Designing a minibinder against the phenylalanine-tRNA ligase beta subunit

The target was the beta subunit of Salmonella enterica phenylalanine-tRNA ligase, the enzyme that attaches phenylalanine to its tRNA. The sequence used may represent a single domain.

Target sequence: MVVRWCLNWNGISSQTVSCRRRGEISRFPANRRDIAVVVAENVPAADILSECKKVGVNQVVGVNLFDVYRGKGVAEGYKSLAISLILQDTNRTLEEEEIAATVAKCVEALKERFQASLRD

The starting design was a helical minibinder of 94 residues: DRYERIFRRFFRRLRRLLRERFGIPIEGFRAYARSMFDRVADDGDFERTRNLARARFRIALDNTPGADLSPEAREEIFEIFMETLREFARELRQ

The site lay on the target's strands and neighboring loops. It included hydrophobic and aromatic residues such as Ile35, Phe66, Tyr69 and Ala82, and charged ones such as Arg32, Asp34, Asp67 and Arg119. All structures were computed, as was every verdict on whether a change helped, harmed or maintained binding; nothing was measured. Each trial modified the best design so far and was compared with it. At the outset, the binder could not be placed on the target with confidence.

Trial 1 combined G28D in the binder's second helix, A60L in its third and D68G in the following loop. The variant ranked worse than the start. Neither had a reliable pose, so no contact could account for the difference.

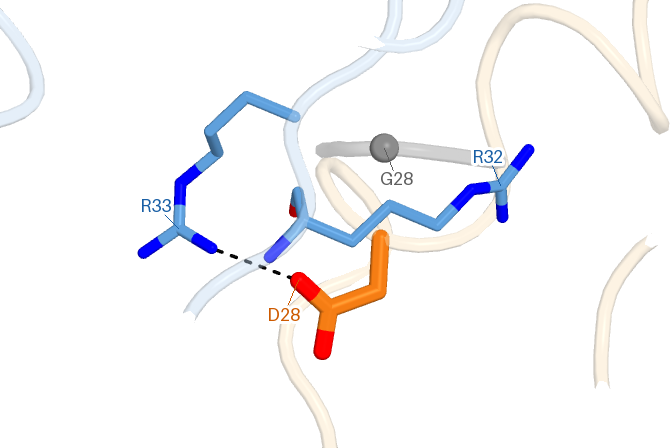
G28D near target Arg32 and Arg33, with the old side chain gray, the new one orange and the target's residues blue. Here and below, any dashes link polar atoms that lie close in one sampled model; the discussion ignores those that don't recur across predictions.

Trial 2 made the change P71L in the fourth helix, and the score was essentially unchanged. Leucine restores the backbone NH that proline lacks and adds a hydrophobic side chain, but Leu71 found no consistent contact with the target. The change was not kept.

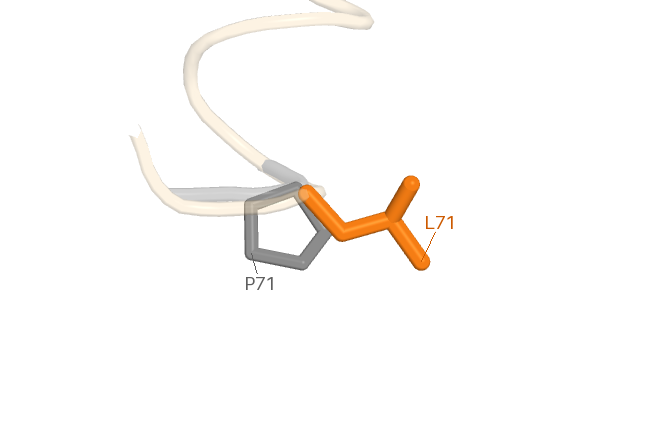
P71L, with no target residue close enough to be drawn.

Trial 3 introduced F29I, D38A and A41S, all in the second helix, and scored below the start. These changes removed an aromatic ring and a negative charge and added a hydroxyl group. The pose remained uncertain, leaving the decline unexplained.

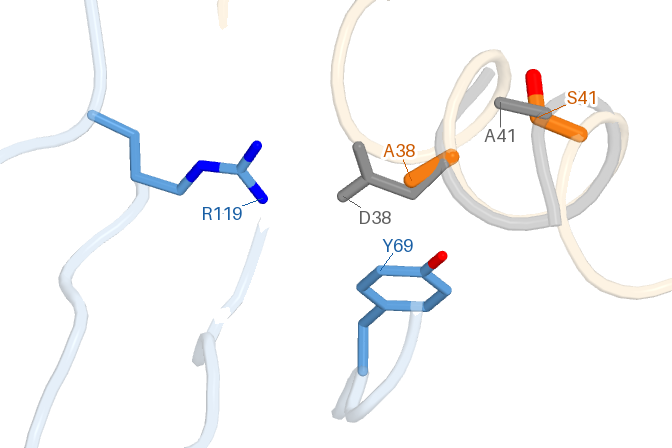
D38A and A41S with target Tyr69 and Arg119.

In trial 4, E4D in the first helix and E27Q in the second were together computed to be unfavorable. One shortened an acidic side chain and the other neutralized one. Again there was no dependable interface to interpret.

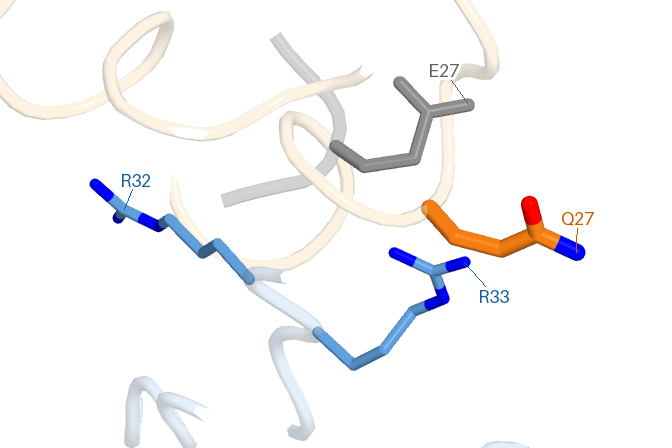
E27Q with target Arg32 and Arg33.

Trial 5 paired E4F with A41L and was inferior by the score. Adding bulky hydrophobic groups to the first two helices did not settle the binder on the target, and the start remained the best design so far.

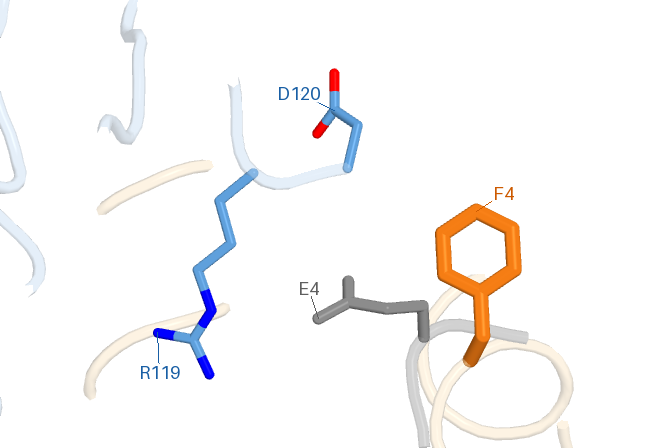
E4F with target Arg119 and Asp120.

Trial 6 made the single change A31V in the second helix, and predicted affinity rose. A defined pose appeared, with binder Val31 resting against target Asp34, Ile35, Phe66 and Ala82. Valine's two additional methyl groups probably filled a largely nonpolar patch that alanine was too small to cover, giving the helix an anchor. The change was carried forward.

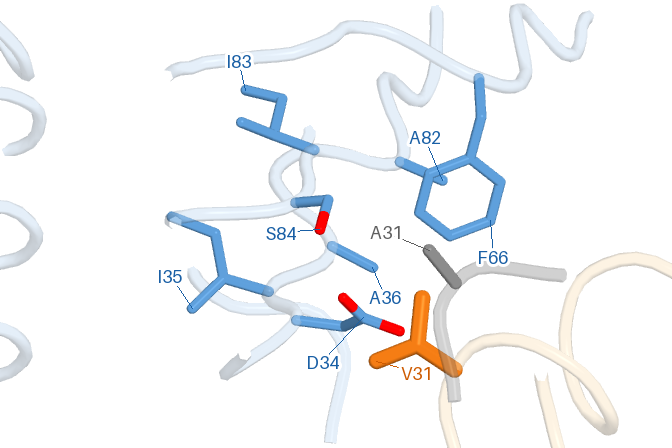
A31V with target Asp34, Ile35, Ala36, Phe66, Ala82, Ile83 and Ser84.

Trial 7 combined G28D and S35H in the second helix with I59R in the third. It scored above the best design so far and adopted a different pose. Binder Ser35 had touched and hydrogen-bonded to target Asp67 alone. His35 kept that bond, added one to Ser80, and extended its packing to Val68, Tyr69, Ser80 and Ala82. An imidazole ring offers both polar nitrogens and a flat face, which plausibly suited this mixed surface.

Binder Ile59 had only grazed target Arg32, whereas Arg59 lay against Phe66 and hydrogen-bonded to the backbone of Leu65. Binder Asp28 brushed target Arg32 and Asp34, little more than glycine had done. All three changes were kept, although their contributions could not be separated.

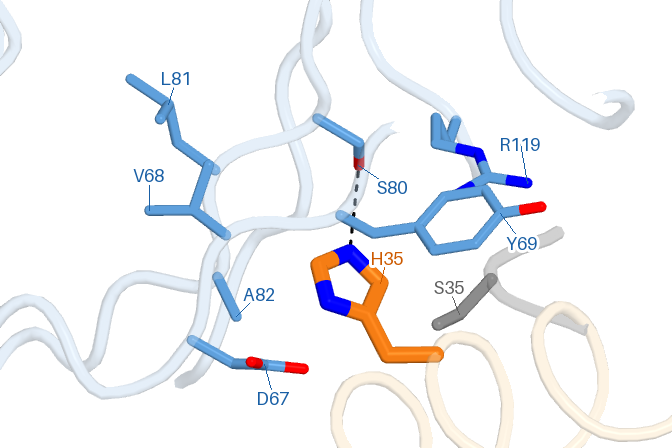
S35H with target Asp67, Val68, Tyr69, Ser80, Leu81, Ala82 and Arg119.

In trial 8, T64Q and P65L altered the loop after the third helix, and predicted affinity fell. Binder Thr64 had hydrogen-bonded to target Arg32, and Pro65 had packed against Ala30 and Ile86. Gln64 made only glancing contacts and Leu65 no lasting ones. As the pose shifted, binder Asp42, Arg56 and Arg59 also lost interactions, despite a new bond from binder Arg30 to the backbone of target Asp120. The short threonine and rigid proline may have held the loop in a shape that fitted.

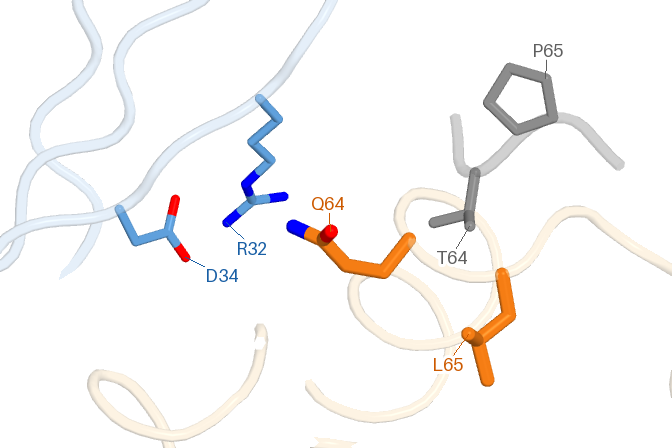
P65L and T64Q with target Arg32 and Asp34.

Trial 9 joined H35R to the loop changes G66F and D68M. It ranked far worse, and the pose became uncertain. Neither binder loop residue had been in steady contact, whereas His35 had bonded to target Asp67 and Ser80. Arginine can pair with aspartate, but it may have been too long for the space occupied by the ring. Replacing a flexible glycine could also have strained the loop.

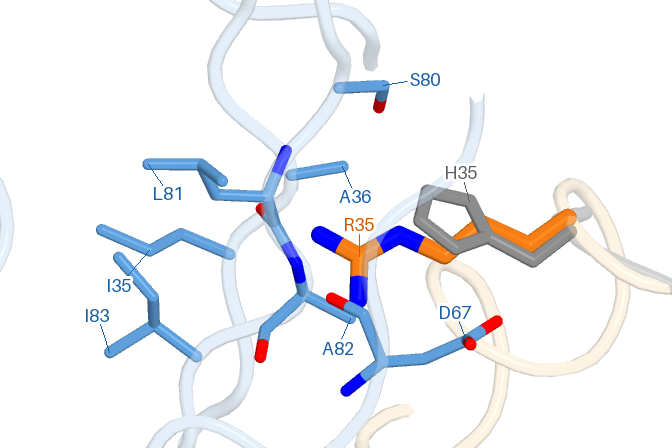
H35R with target Ile35, Ala36, Asp67, Ser80, Leu81, Ala82 and Ile83.

Trial 10 tested D68E alone and was neutral by the score. Binder Asp68 had lacked a steady partner, while Glu68 formed a backbone-to-backbone hydrogen bond with target Arg27. Meanwhile, binder Asn63 lost its bond to target Asn64, and Pro65 left Ala30. The gain and losses may have canceled, and the change was dropped.

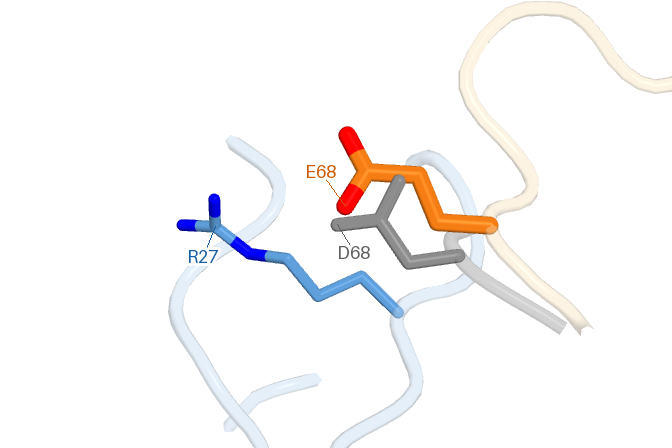
D68E with target Arg27.

Trial 11 made R56F in the third helix and E76Y in the fourth, and predicted affinity fell sharply. Binder Arg56 had formed a salt bridge with target Asp67. Phenylalanine cannot complement a carboxylate in this way, and it made no stable contact. Position 76 stayed off the interface. In the shifted pose, binder Tyr32 and Asp38 gained contacts, but Arg34 lost its salt bridge to target Asp120 and Arg59 left Leu65 and Phe66. Losing the charge at position 56 was a likely cause, though it was not tested alone.

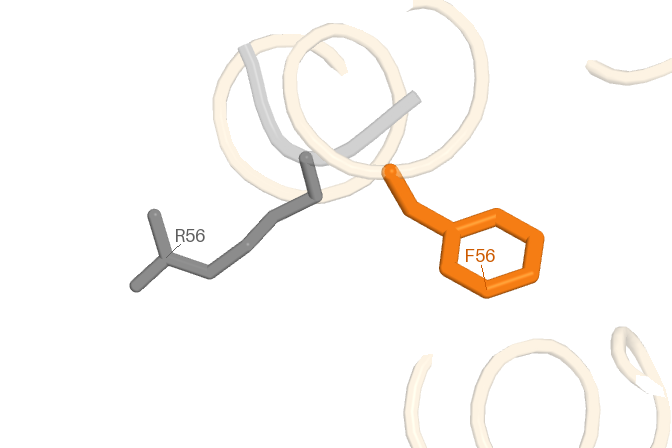
R56F, with no target residue near enough to be shown.

Trial 12 combined N63Q in the third helix, L69F in the loop and I80T in the fourth helix. It scored far below the best design so far. Binder Gln63 still touched target Asn64 but lacked the hydrogen bond made by Asn63. Phe69 merely grazed target Gly11, and binder Asp42 stopped packing on target Tyr69. These differences seemed small for so large a decline. Position 80 had no steady target contact, so a polar threonine there may instead have disturbed the binder's own packing.

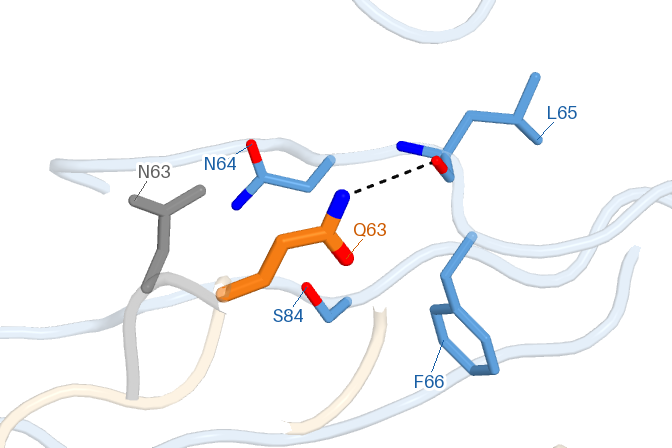
N63Q with target Asn64, Leu65, Phe66 and Ser84.

In trial 13, F22H, D28N and E79D left predicted affinity about level. Binder positions 22 and 79, in the first and fourth helices, remained off the interface. Asn28 skimmed target Arg32 and Asp34 just as Asp28 had, suggesting that the negative charge mattered little. Binder Asp42, Arg59 and Asn63 each lost an interaction without evident net cost. The changes were not retained.

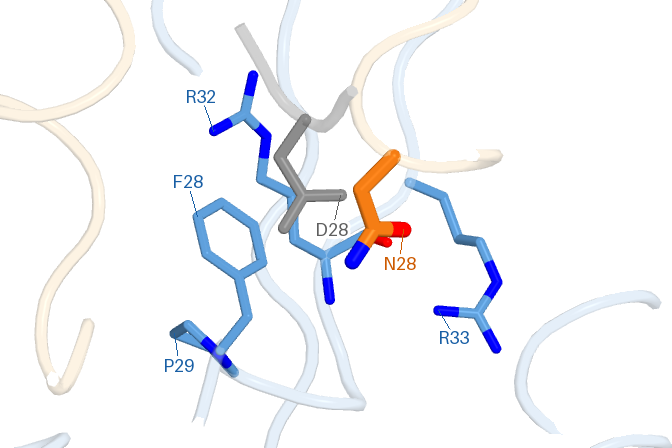
D28N with target Phe28, Pro29, Arg32 and Arg33.

Trial 14 reversed a charge in the fourth helix with E79K, which was computed to be unfavorable. Neither side chain touched the target consistently, so the effect was presumably indirect. The pose moved: binder Asp38 gained a backbone hydrogen bond to target Tyr69, but Asp42 no longer packed on that ring, and Arg59 lost Leu65 and Phe66.

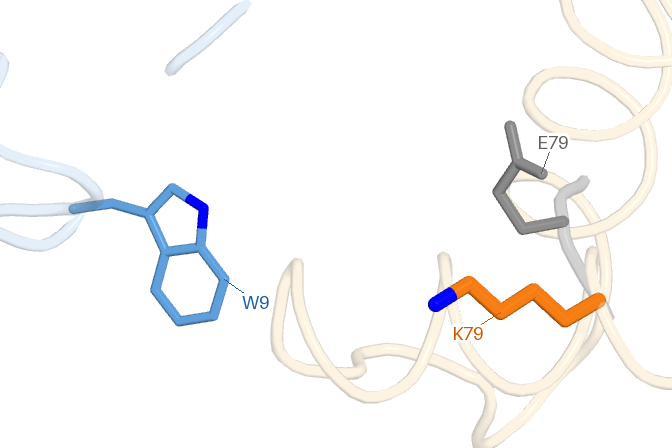
E79K with target Trp9.

Trial 15 introduced D42P, R56Q and E76D, and the variant ranked worse. Binder Asp42, in the second helix, had hydrogen-bonded to target Tyr69 and the backbone of Lys72. Proline, which lacks a polar side chain and tends to disrupt helices, retained only packing against Lys72. Binder Gln56 still touched target Asp67 but could not form a salt bridge, and the bridge from binder Arg34 to target Asp120 also disappeared. Position 76 made no steady contact. As in trial 11, a decline accompanied the loss of Arg56, but Pro42 could equally have been responsible.

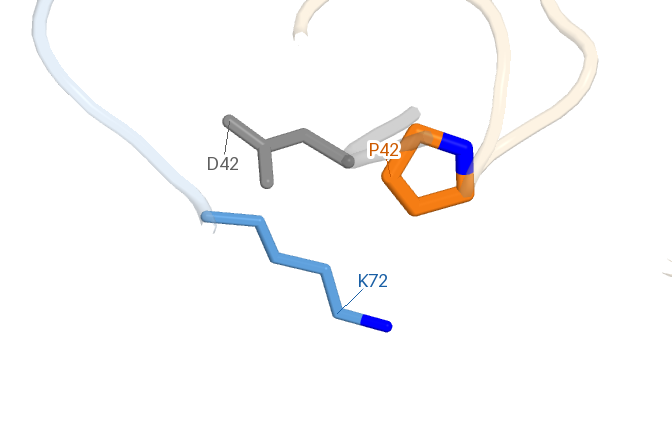
D42P with target Lys72.

Trial 16 paired F22Q with D38E. Predicted affinity dropped steeply, and the binder could no longer be placed reliably. Binder Asp38, in the second helix, had packed against target Tyr69 and formed a salt bridge with Arg119. Glutamate preserves the charge, but its extra methylene may have misplaced the carboxylate. Alternatively, glutamine at position 22 may have weakened the fold, although histidine had been tolerated there in trial 13.

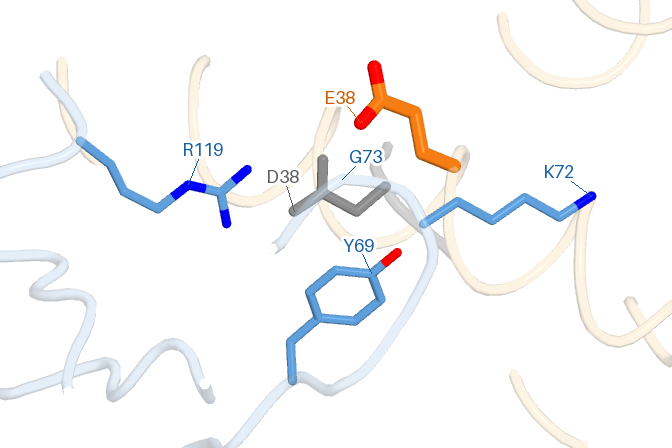
D38E with target Tyr69, Lys72, Gly73 and Arg119.

Trial 17 made F10M in the first helix and was superior by the score. Neither residue had a steady contact with the target. The pose nevertheless shifted, bringing binder Tyr32 against target Phe66, while Arg59 and Asn63 lost their hydrogen bonds to target Leu65 and Asn64. Flexible methionine may have let the helices settle differently. The change was kept, and the result suggested that those bonds were dispensable.

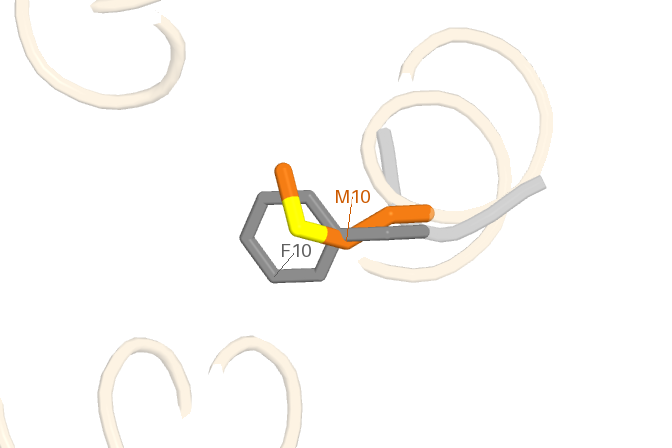
F10M, with no target residue within drawing range.

Trial 18 combined Y3F in the first helix with D28R and ranked about the same. Binder Tyr3 had brushed target Arg119, and Phe3 lost this touch. Asp28, which by then packed against target Arg32, gave way to an arginine that only grazed Asp34. Binder Tyr32 and Thr64 lost packing, while Asp42 reached target Gly71 and Asp62 gained a backbone hydrogen bond to Arg32. Position 28 thus appeared to tolerate either charge. Neither change was kept.

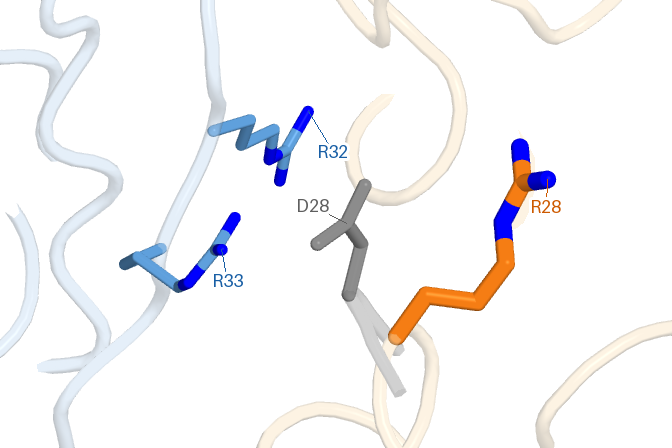
D28R with target Arg32 and Arg33.

In trial 19, A60L and D62N in the third helix were computed to be favorable, and both were retained. Binder Ala60 had touched target Phe66 and made a backbone hydrogen bond to Arg32. In the adjusted pose, Leu60 packed against both, its larger side chain suiting an aromatic ring and the aliphatic part of an arginine. Position 62 had no steady contact before or after, so leucine was the likelier contributor, though it was not isolated. A60L had also been part of the unfavorable trial 1, and its value may have depended on the accompanying changes or an established pose.

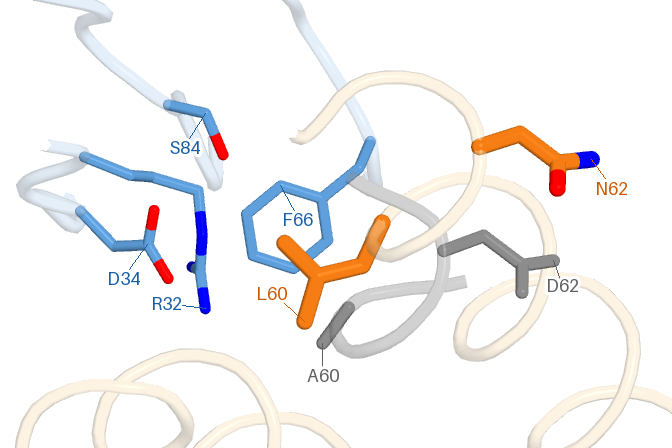
A60L and D62N with target Arg32, Asp34, Phe66 and Ser84.

The trial 19 design was the best overall. It carried F10M, G28D, A31V, S35H, I59R, A60L and D62N, ranked far better than the start, and had a confidently predicted interface.

Final sequence: DRYERIFRRMFRRLRRLLRERFGIPIEDFRVYARHMFDRVADDGDFERTRNLARARFRRLLNNTPGADLSPEAREEIFEIFMETLREFARELRQ

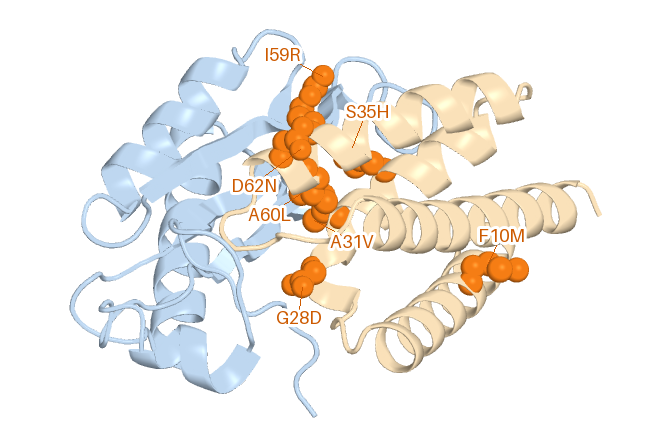
The final complex, with the target pale blue, the binder pale orange and side chains that differ from the start as orange spheres.

The predictions favored a binder whose second helix lay against the target's strands, supported by the third helix and its loop. The clearest preference was for a compact hydrophobic residue, valine, at binder position 31, against target Ile35, Phe66 and Ala82. Binder Tyr32, Arg59 and Leu60 added nonpolar packing on Phe66. Beside this patch, the models favored histidine at position 35, bonded to target Asp67 and Ser80.

Around that center, the preferred side chains were complementary in charge or hydrogen bonding. Binder Arg39 and Arg56 paired with target Asp67, Asp38 with Arg119, and Arg34 with Asp120, although Arg34 also lay near the like charge of Arg119. Binder Asp42 bonded to target Tyr69 and Lys72. In the loop, Thr64 held target Arg32 and Pro65 covered Ala30 and Ile86, whereas nearby position 28 accepted varied side chains.

The predictions argued against longer side chains at positions 35 and 38, loss of the positive charge at 56, proline at 42, and replacement of Thr64 and Pro65, with the caution that each was tested alongside other changes. They also favored care away from the interface, where methionine at position 10 raised predicted affinity and lysine at 79 lowered it.